# Nanobody designs against the Stappia sp. acyl dehydratase

Target, the acyl dehydratase from Stappia sp.: MTKPGTDWTPLGETRLDTGFARVSQFARALGQEERNAVPATFAATILSDPALTGPVLALAQARGAAVVHQAQEFRYHRDLKPDMRYEVKLEWLQEPGREDRVAVRGLVRDETGDLLQEFRADIVFFENRGTHDGTGAQG

Starting nanobody, numbered sequentially along the chain: QVQLVESGGGLVQPGGSLRLSCAASRSLSDFFIVGWYRQAPGKERESVASHGINDFIAYADSVKGRFTISRDNAKNTVYLQMNSLKPEDTAVYYCTTISLRSLRRSWGQGTQVTVSS

Here is the predicted structure of the unmutated complex.
């Protein structure tokens, strides 16, 4: 037995909205003008979704640690179409024996359940406590 | 070290209900994630339900609308209410936690759920 699907823990779900407003905002942030297609990297906007960032930041806070986004990987099986609302499942993985890191993945599916895109983000926690322990309710 | 003790498993007919309990030896506030996994004979262990920090809740597609995870912080107990049970739900169900500070995962010993007519 490798580490089967039981290693990935569901974090939640969100949506990836490819409506014109959302896609145009993304294109402008990249310094591009959006026209007739969803940019290939549009699913990267999920990395800033509170459904993902909330748990990561809470974990960092509890550990008194800085967060480093060490790596990410995207796999593109099919293009995203404009004016759609795609389901995104978010999952979390603790690497066995690695207490300083986690992985998060997102699975973007269409309404038939076909996997369109997926990503993995590897996050490392550094306990670099240069600050005093005088903030918050500490015992 | 976290100890997790499951209870509430058993034999039930299709359409029936069971409530699983998992008593933890530590405060539930110590965990990044608490949840339930299951493993049927000859199959991969799979996540069933997760209750994360900041109250994120997630379910496997196969159990959505039928299963409900909850927790009682005063009793350090996590629950899985299982309704409309199907033979496909037959498995050993494991309580699991991930420590907030260490990121270590802990497992209970599991409780058998059998759905059969």
């Amino acid at each position: 037995m490798t580490k089967p699907g039981t290693d990935w823990t569901p974090l939640g779900e969100t949506r990836l909205d490819t409506g014109f407003a959302r896609v145009s905002q993304f294109a402008r942030a990249l310094g591009q003008e959006e026209r007739n297609a969803v940019p290939a990297t549009f699913a990267a906007t999920i990395l800033s979704d509170p459904a993902l960032t909330g748990p990561v930041l809470a974990l960092a806070q509890a550990r008194g640690a800085a967060v480093v986004h060490q790596a990410q990987e995207f796999r593109y099986h099919r293009d995203l179409k404009p004016d759609m609302r795609y389901e995104v499942k978010l999952e979390w993985l603790q690497e066995p024996g690695r207490e300083d890191r986690v992985a998060v993945r997102g699975l973007v599916r269409d309404e038939t359940g076909d996997l369109l895109q997926e990503f993995r983000a590897d996050i490392v926690f550094f306990e670099n406590r240069g600050t005093h322990d005088g903030t918050g309710a500490q015992g | 070290q976290v100890q997790l003790v499951e209870s509430g498993g058993g034999l039930v007919q299709p359409g029936g209900s069971l409530r699983l309990s998992c008593a933890a030896s530590r405060s539930l506030s110590d965990f990044f994630i608490v949840g339930w996994y299951r493993q049927a004979p000859g199959k991969e262990r799979e996540s069933v339900a997760s209750h994360g920090i900041n109250d994120f809740i997630a379910y496997a597609d196969s159990v959505k609308g039928r299963f409900t995870i909850s927790r009682d912080n005063a009793k350090n107990t996590v629950y899985l209410q299982m309704n409309s049970l199907k033979p496909e739900d037959t498995a050993v169900y494991y309580c699991t936690t991930i420590s907030l500070r260490s990121l270590r995962r802990s497992w209970g010993q599991g409780t058998q759920v059998t759905v059969s007519s």

All structures and binding outcomes described here were predicted by computation, and none was measured in an assay.

Design 1. Swapping in I33L was predicted to leave the nanobody an equally good binder. In CDR1, Ile33 had rested against target Thr9 and Trp92, whereas leucine reached only Thr9. Binder Arg101 also lost its hydrogen bond to the backbone of target Ala62. Neither lost contact appeared essential, and the starting sequence remained the incumbent.

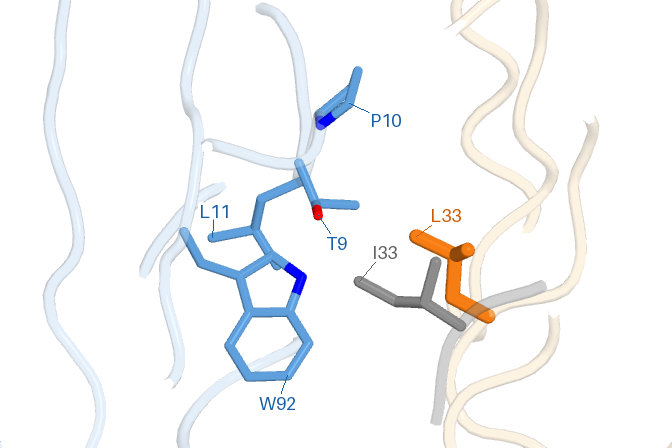
I33L beside target Thr9, Pro10, Leu11 and Trp92, with the old side chain gray, the new one orange and the target's residues blue. Dashes in these pictures mark polar contacts in a single prediction; the text follows the consensus of the predictions, so the two can differ.

Design 2. L100T/L103I was likely, relative to the incumbent, detrimental to binding. These CDR3 leucines had covered a largely nonpolar patch, Leu100 against target Leu59 and Ala62, and Leu103 against target Leu59, Trp92 and Gln94. The variant could not be placed reliably on the target and was dropped. Both new side chains branch close to the backbone, which may have spoiled the fit, but their effects were not separated.

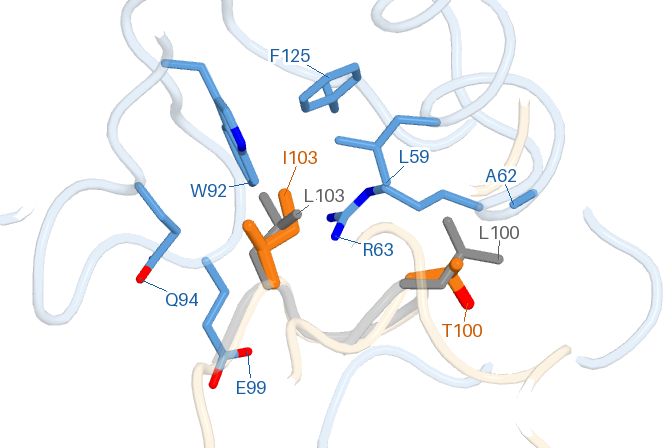
L100T/L103I with target Leu59, Ala62, Trp92 and Gln94.

Design 3. The I98N variant, set against the incumbent, was modelled as an equivalent binder. Ile98 in CDR3 had leaned on target Trp92, and asparagine did the same. A polar side chain of similar size thus seemed acceptable beside that ring, although the replacement was not kept.

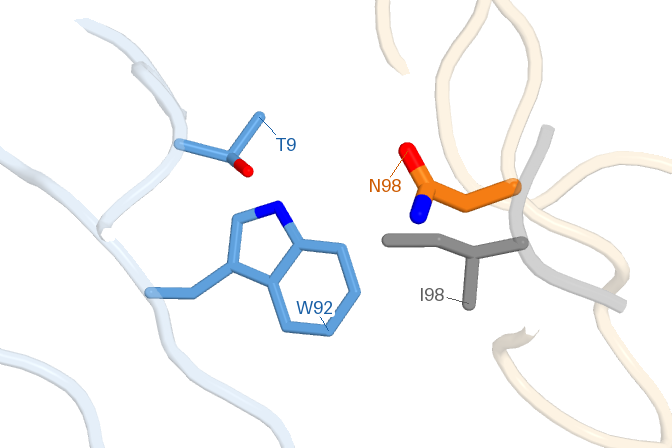
I98N with target Thr9 and Trp92.

Design 4. With R105T, predicted binding got worse. Arg105 in CDR3 had formed a hydrogen bond with target Thr9, and the much shorter threonine may have been unable to span that gap. No dependable model of the complex emerged to confirm this, and arginine stayed.

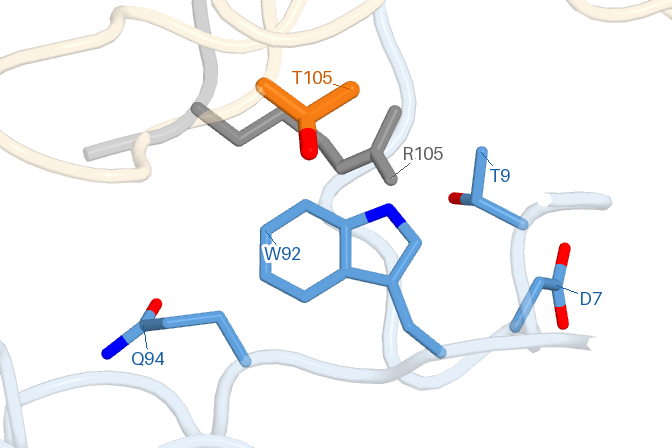
R105T with target Asp7, Thr9, Trp92 and Gln94.

Design 5. Introducing S102R left the expected binding about the same. Ser102 in CDR3 had only grazed target Arg63 and Glu99. Arginine lay against Glu99, formed a salt bridge with it and made a backbone hydrogen bond to target Gln94, while binder Arg101 lost its bond to target Ala62. The gains and the loss may have cancelled, and the incumbent stood.

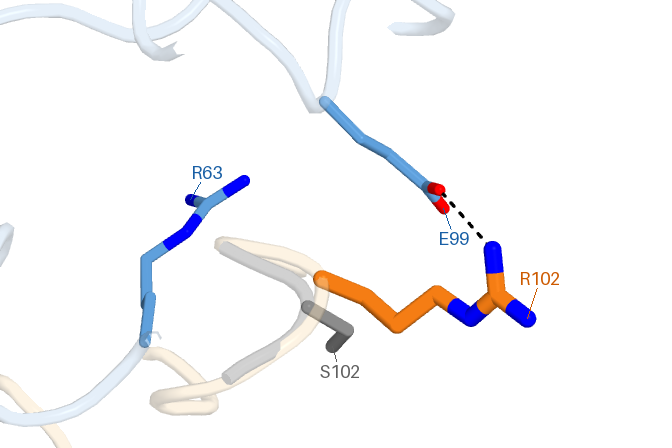
S102R with target Arg63 and Glu99.

Design 6. A58G/R105W was predicted to be detrimental relative to the incumbent. Binder Ala58 in CDR2 had sat against target Pro10, and binder Arg105 had bonded to target Thr9. Glycine removes a methyl group and loosens the backbone, while tryptophan replaces a flexible, charged side chain with a bulky ring. Either could have hurt, but the variant had no trustworthy bound structure to inspect and was discarded.

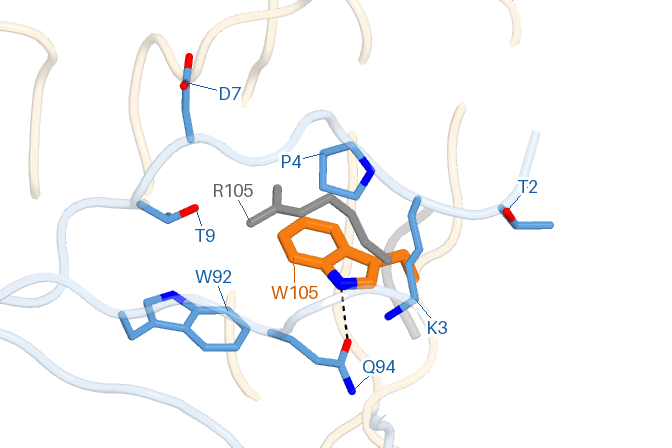
R105W with target Asp7, Thr9, Trp92 and Gln94.

Design 7. The F56L variant, set against the incumbent, was a stronger binder in the prediction. Phe56 in CDR2 had contacted Ala51 and Pro55 in a helical part of the target. Leucine kept both and added Leu11 on a target strand, suggesting that a smaller, nonplanar hydrophobic side chain fitted better between helix and strand. F56L was carried forward.

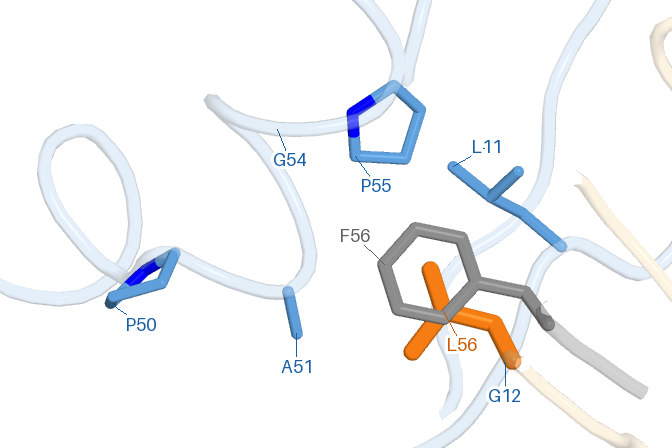
F56L with target Leu11, Ala51 and Pro55.

Design 8. When it came to I33L/Y59M, computed binding got better. Binder Ile33 had by now been packing only against target Thr9, and leucine merely brushed Thr9 and Pro10. At CDR2 position 59, tyrosine and methionine alike scarcely reached target Glu13. Binder Asp61 also came near target Glu87, a like charge. These contacts did not explain the gain, and both replacements entered the incumbent with neither singled out.

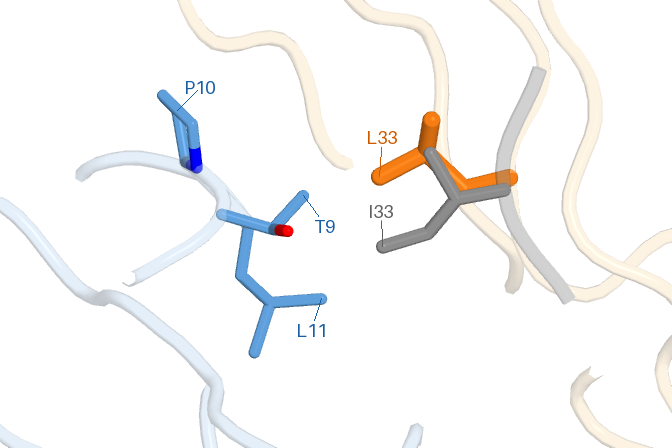
I33L with target Thr9, Pro10 and Leu11.

Design 9. Swapping in G52P/D55G was predicted to make the nanobody a stronger binder. Neither CDR2 position had held a steady contact before. Now Pro52 nestled against target Leu11 and Pro55, while Gly55 skimmed target Ala51 and Pro55. Binder Ser50 gained packing against target Pro10, and binder Leu100 a backbone hydrogen bond to target Arg63. In exchange, binder Ile53 and Leu56 gave up target Pro55, and Leu56 also left target Leu11. A rigid proline and a permissive glycine may together have reshaped the loop, and both were kept.

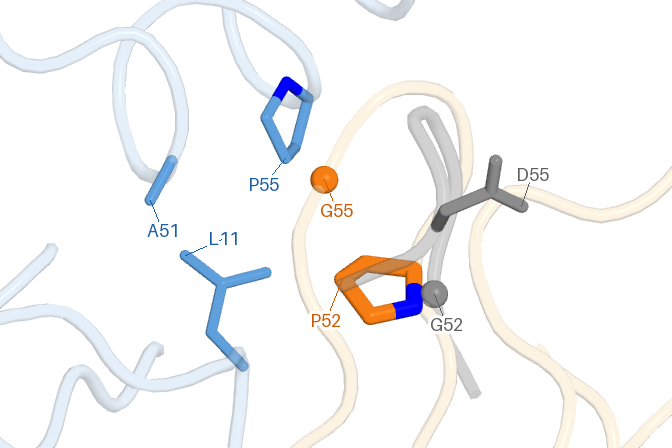
G52P/D55G with target Leu11, Ala51 and Pro55.

Design 10. M59N/I98L was likely, relative to the incumbent, severely detrimental to binding. Binder Met59 had been in marginal contact with target Glu13 and Lys89, and asparagine retained only the faint touch on Glu13. Binder Leu98 lost the packing that isoleucine had made with target Trp92 and just grazed target Thr9. Binder Asn54 picked up target Ala58, but the bond from binder Leu100 to target Arg63 disappeared. A loosened CDR3 was a plausible cause, and the pair was rejected.

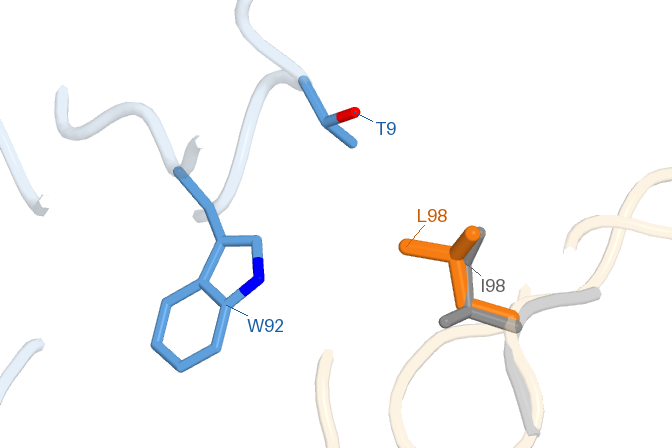
I98L with target Thr9 and Trp92.

Design 11. The I57P variant was modelled as a stronger binder than the incumbent. This CDR2 residue hardly touched target Gly12 and Glu13 before or after, but its neighbours gained contacts. Binder Pro52 reached target Gly12, binder Leu56 formed a backbone-to-backbone hydrogen bond with target Glu13, and binder Met59 made a backbone hydrogen bond to target Lys89. Proline restricts backbone rotation and probably held this stretch in a shape suited to the target strand. It joined the incumbent.

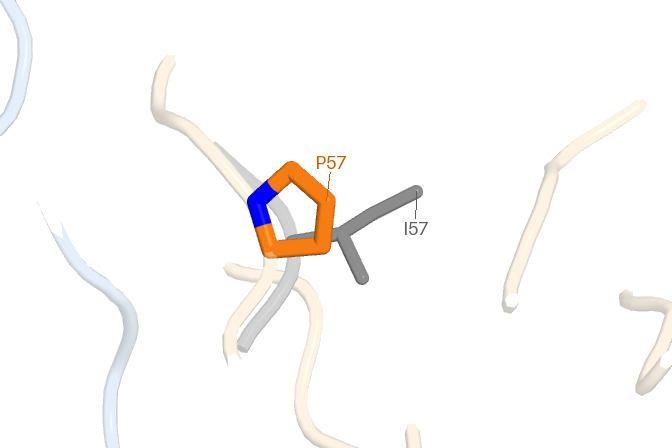
I57P, with no target residue near enough to be drawn.

Design 12. With F32W/S102T, predicted binding stayed where it was. In CDR1, tryptophan covered target Leu11, Pro55, Leu59 and Trp92 just as Phe32 had, and added a hydrogen bond to the Pro55 backbone. Binder Thr102, like serine, stayed at the fringe near target Gln94 and Glu99, now also brushing Arg63. Binder Leu103 gained target Leu59, while binder Ile53 lost target Ala58. The pocket seemed to accept the larger ring, but neither replacement was retained.

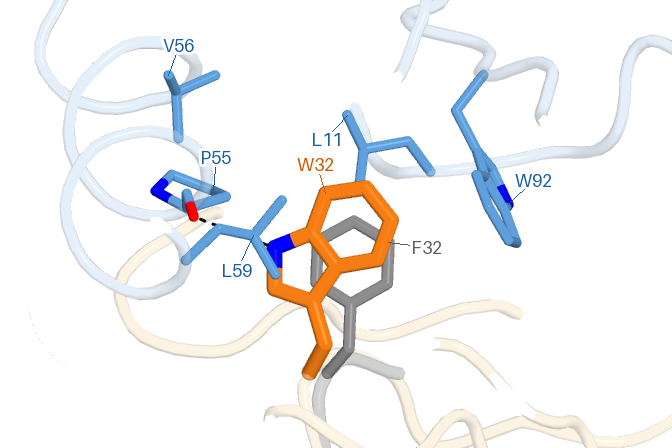
F32W with target Leu11, Pro55, Leu59 and Trp92.

Design 13. Introducing L33Q/L103Q was expected to leave the nanobody a weaker binder. Binder position 33 traded packing against target Leu11 for hydrogen bonds to the backbone of target Pro10 and Leu11. Binder Leu103 had rested on target Gln94, whereas glutamine lay against target Leu59 and Gln94 and bonded to Arg63 and Gln94. However, binder Ser50 lost its hydrogen bond to target Pro10, and binder Leu100 and Arg101 lost theirs to target Arg63. The new bonds may have merely displaced old ones while adding the cost of stripping water from the amides. Both leucines stayed.

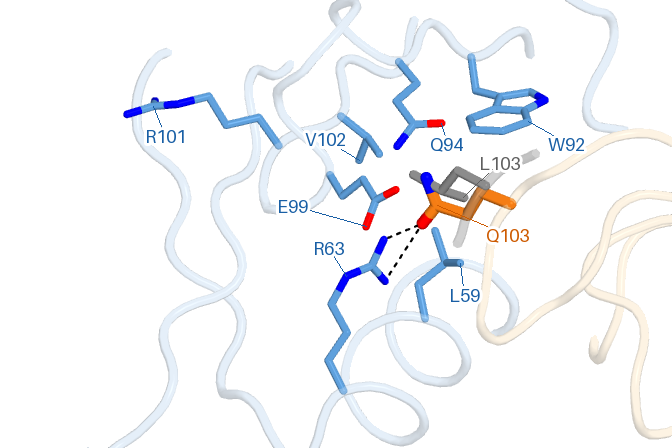
L103Q with target Leu59, Arg63, Trp92 and Gln94.

Design 14. A58P/L103I was predicted to be highly detrimental relative to the incumbent. Binder Ala58 had lain against target Gly12 and Glu13, and binder Leu103 against target Gln94. The variant found no convincing placement and was dropped. Proline may have distorted the CDR2 backbone, and L103I had also been present in design 2, but neither replacement was tested alone.

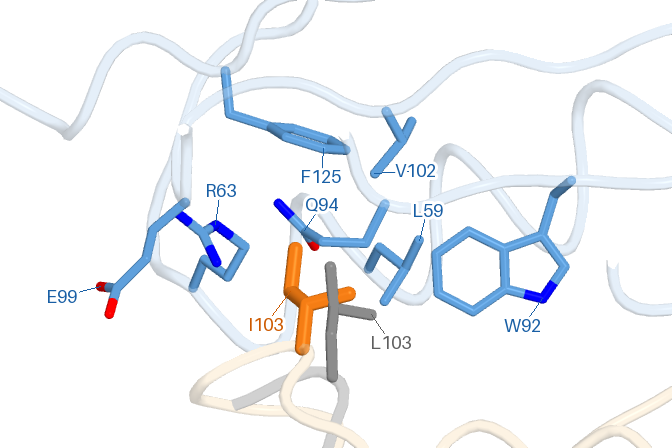
L103I with target Leu59, Arg63, Trp92 and Gln94.

Design 15. The I98L variant, set against the incumbent, was computed to be a weaker binder. Leucine contacted target Trp92 as isoleucine had, and binder Leu103 even gained target Leu59, so the contacts did not account for the decline. The result suggested that I98L had contributed to the loss in design 10. Since asparagine had been tolerated earlier, shape may have mattered more than hydrophobicity here. Isoleucine was retained.

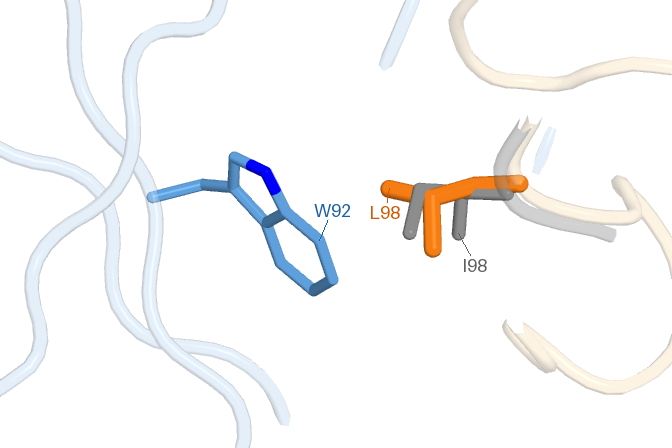
I98L with target Trp92.

The best overall was design 11, carrying I33L/G52P/D55G/F56L/I57P/Y59M. Its interface was modelled with confidence, and it was predicted to bind far better than the starting nanobody.

Final sequence: QVQLVESGGGLVQPGGSLRLSCAASRSLSDFFLVGWYRQAPGKERESVASHPINGLPAMADSVKGRFTISRDNAKNTVYLQMNSLKPEDTAVYYCTTISLRSLRRSWGQGTQVTVSS

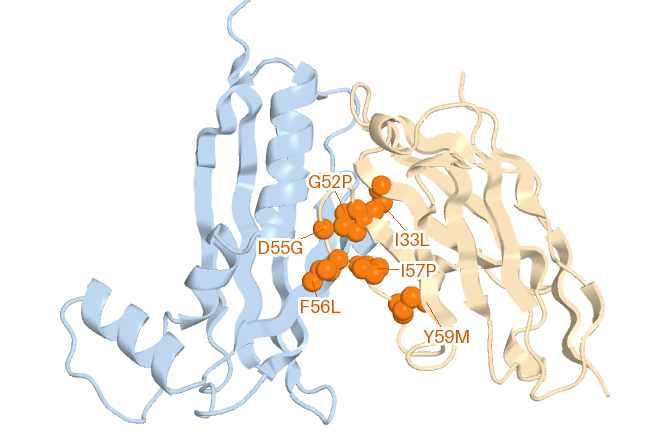
The whole final complex, with the target pale blue, the binder pale orange and the side chains changed by I33L/G52P/D55G/F56L/I57P/Y59M as orange spheres.

The predictions favored a binder that covered the target's nonpolar Leu11, Pro55, Leu59 and Trp92 with an aromatic ring at position 32, flanked by binder Leu33 and Ile98. In CDR3, they favored keeping Leu100 against the target helix and Leu103 against target Gln94, with backbone hydrogen bonds from binder positions 100 and 101 to target Arg63. In the framework, Asp61 and Lys64 supplied salt bridges to target Lys89, Glu13 and Glu87, though neither was varied.

Every predicted gain involved CDR2. The clearest preferences were a compact hydrophobic leucine at 56 and a proline at 57, which appeared to support backbone pairing with target Glu13. Binder Pro52 with Gly55, and Met59 with Leu33, were favored as pairs. The predictions argued against leucine at binder position 98 and against replacing binder Arg105, although that arginine was not among the final contacts. Less certainly, because the replacements came in pairs, they disfavored glycine or proline at binder position 58, glutamine at 33, and polar or beta-branched residues at 100 and 103. Overall, they rewarded nonpolar fit and backbone shape, while designs that added side-chain hydrogen bonds or a salt bridge at the replaced positions did no better.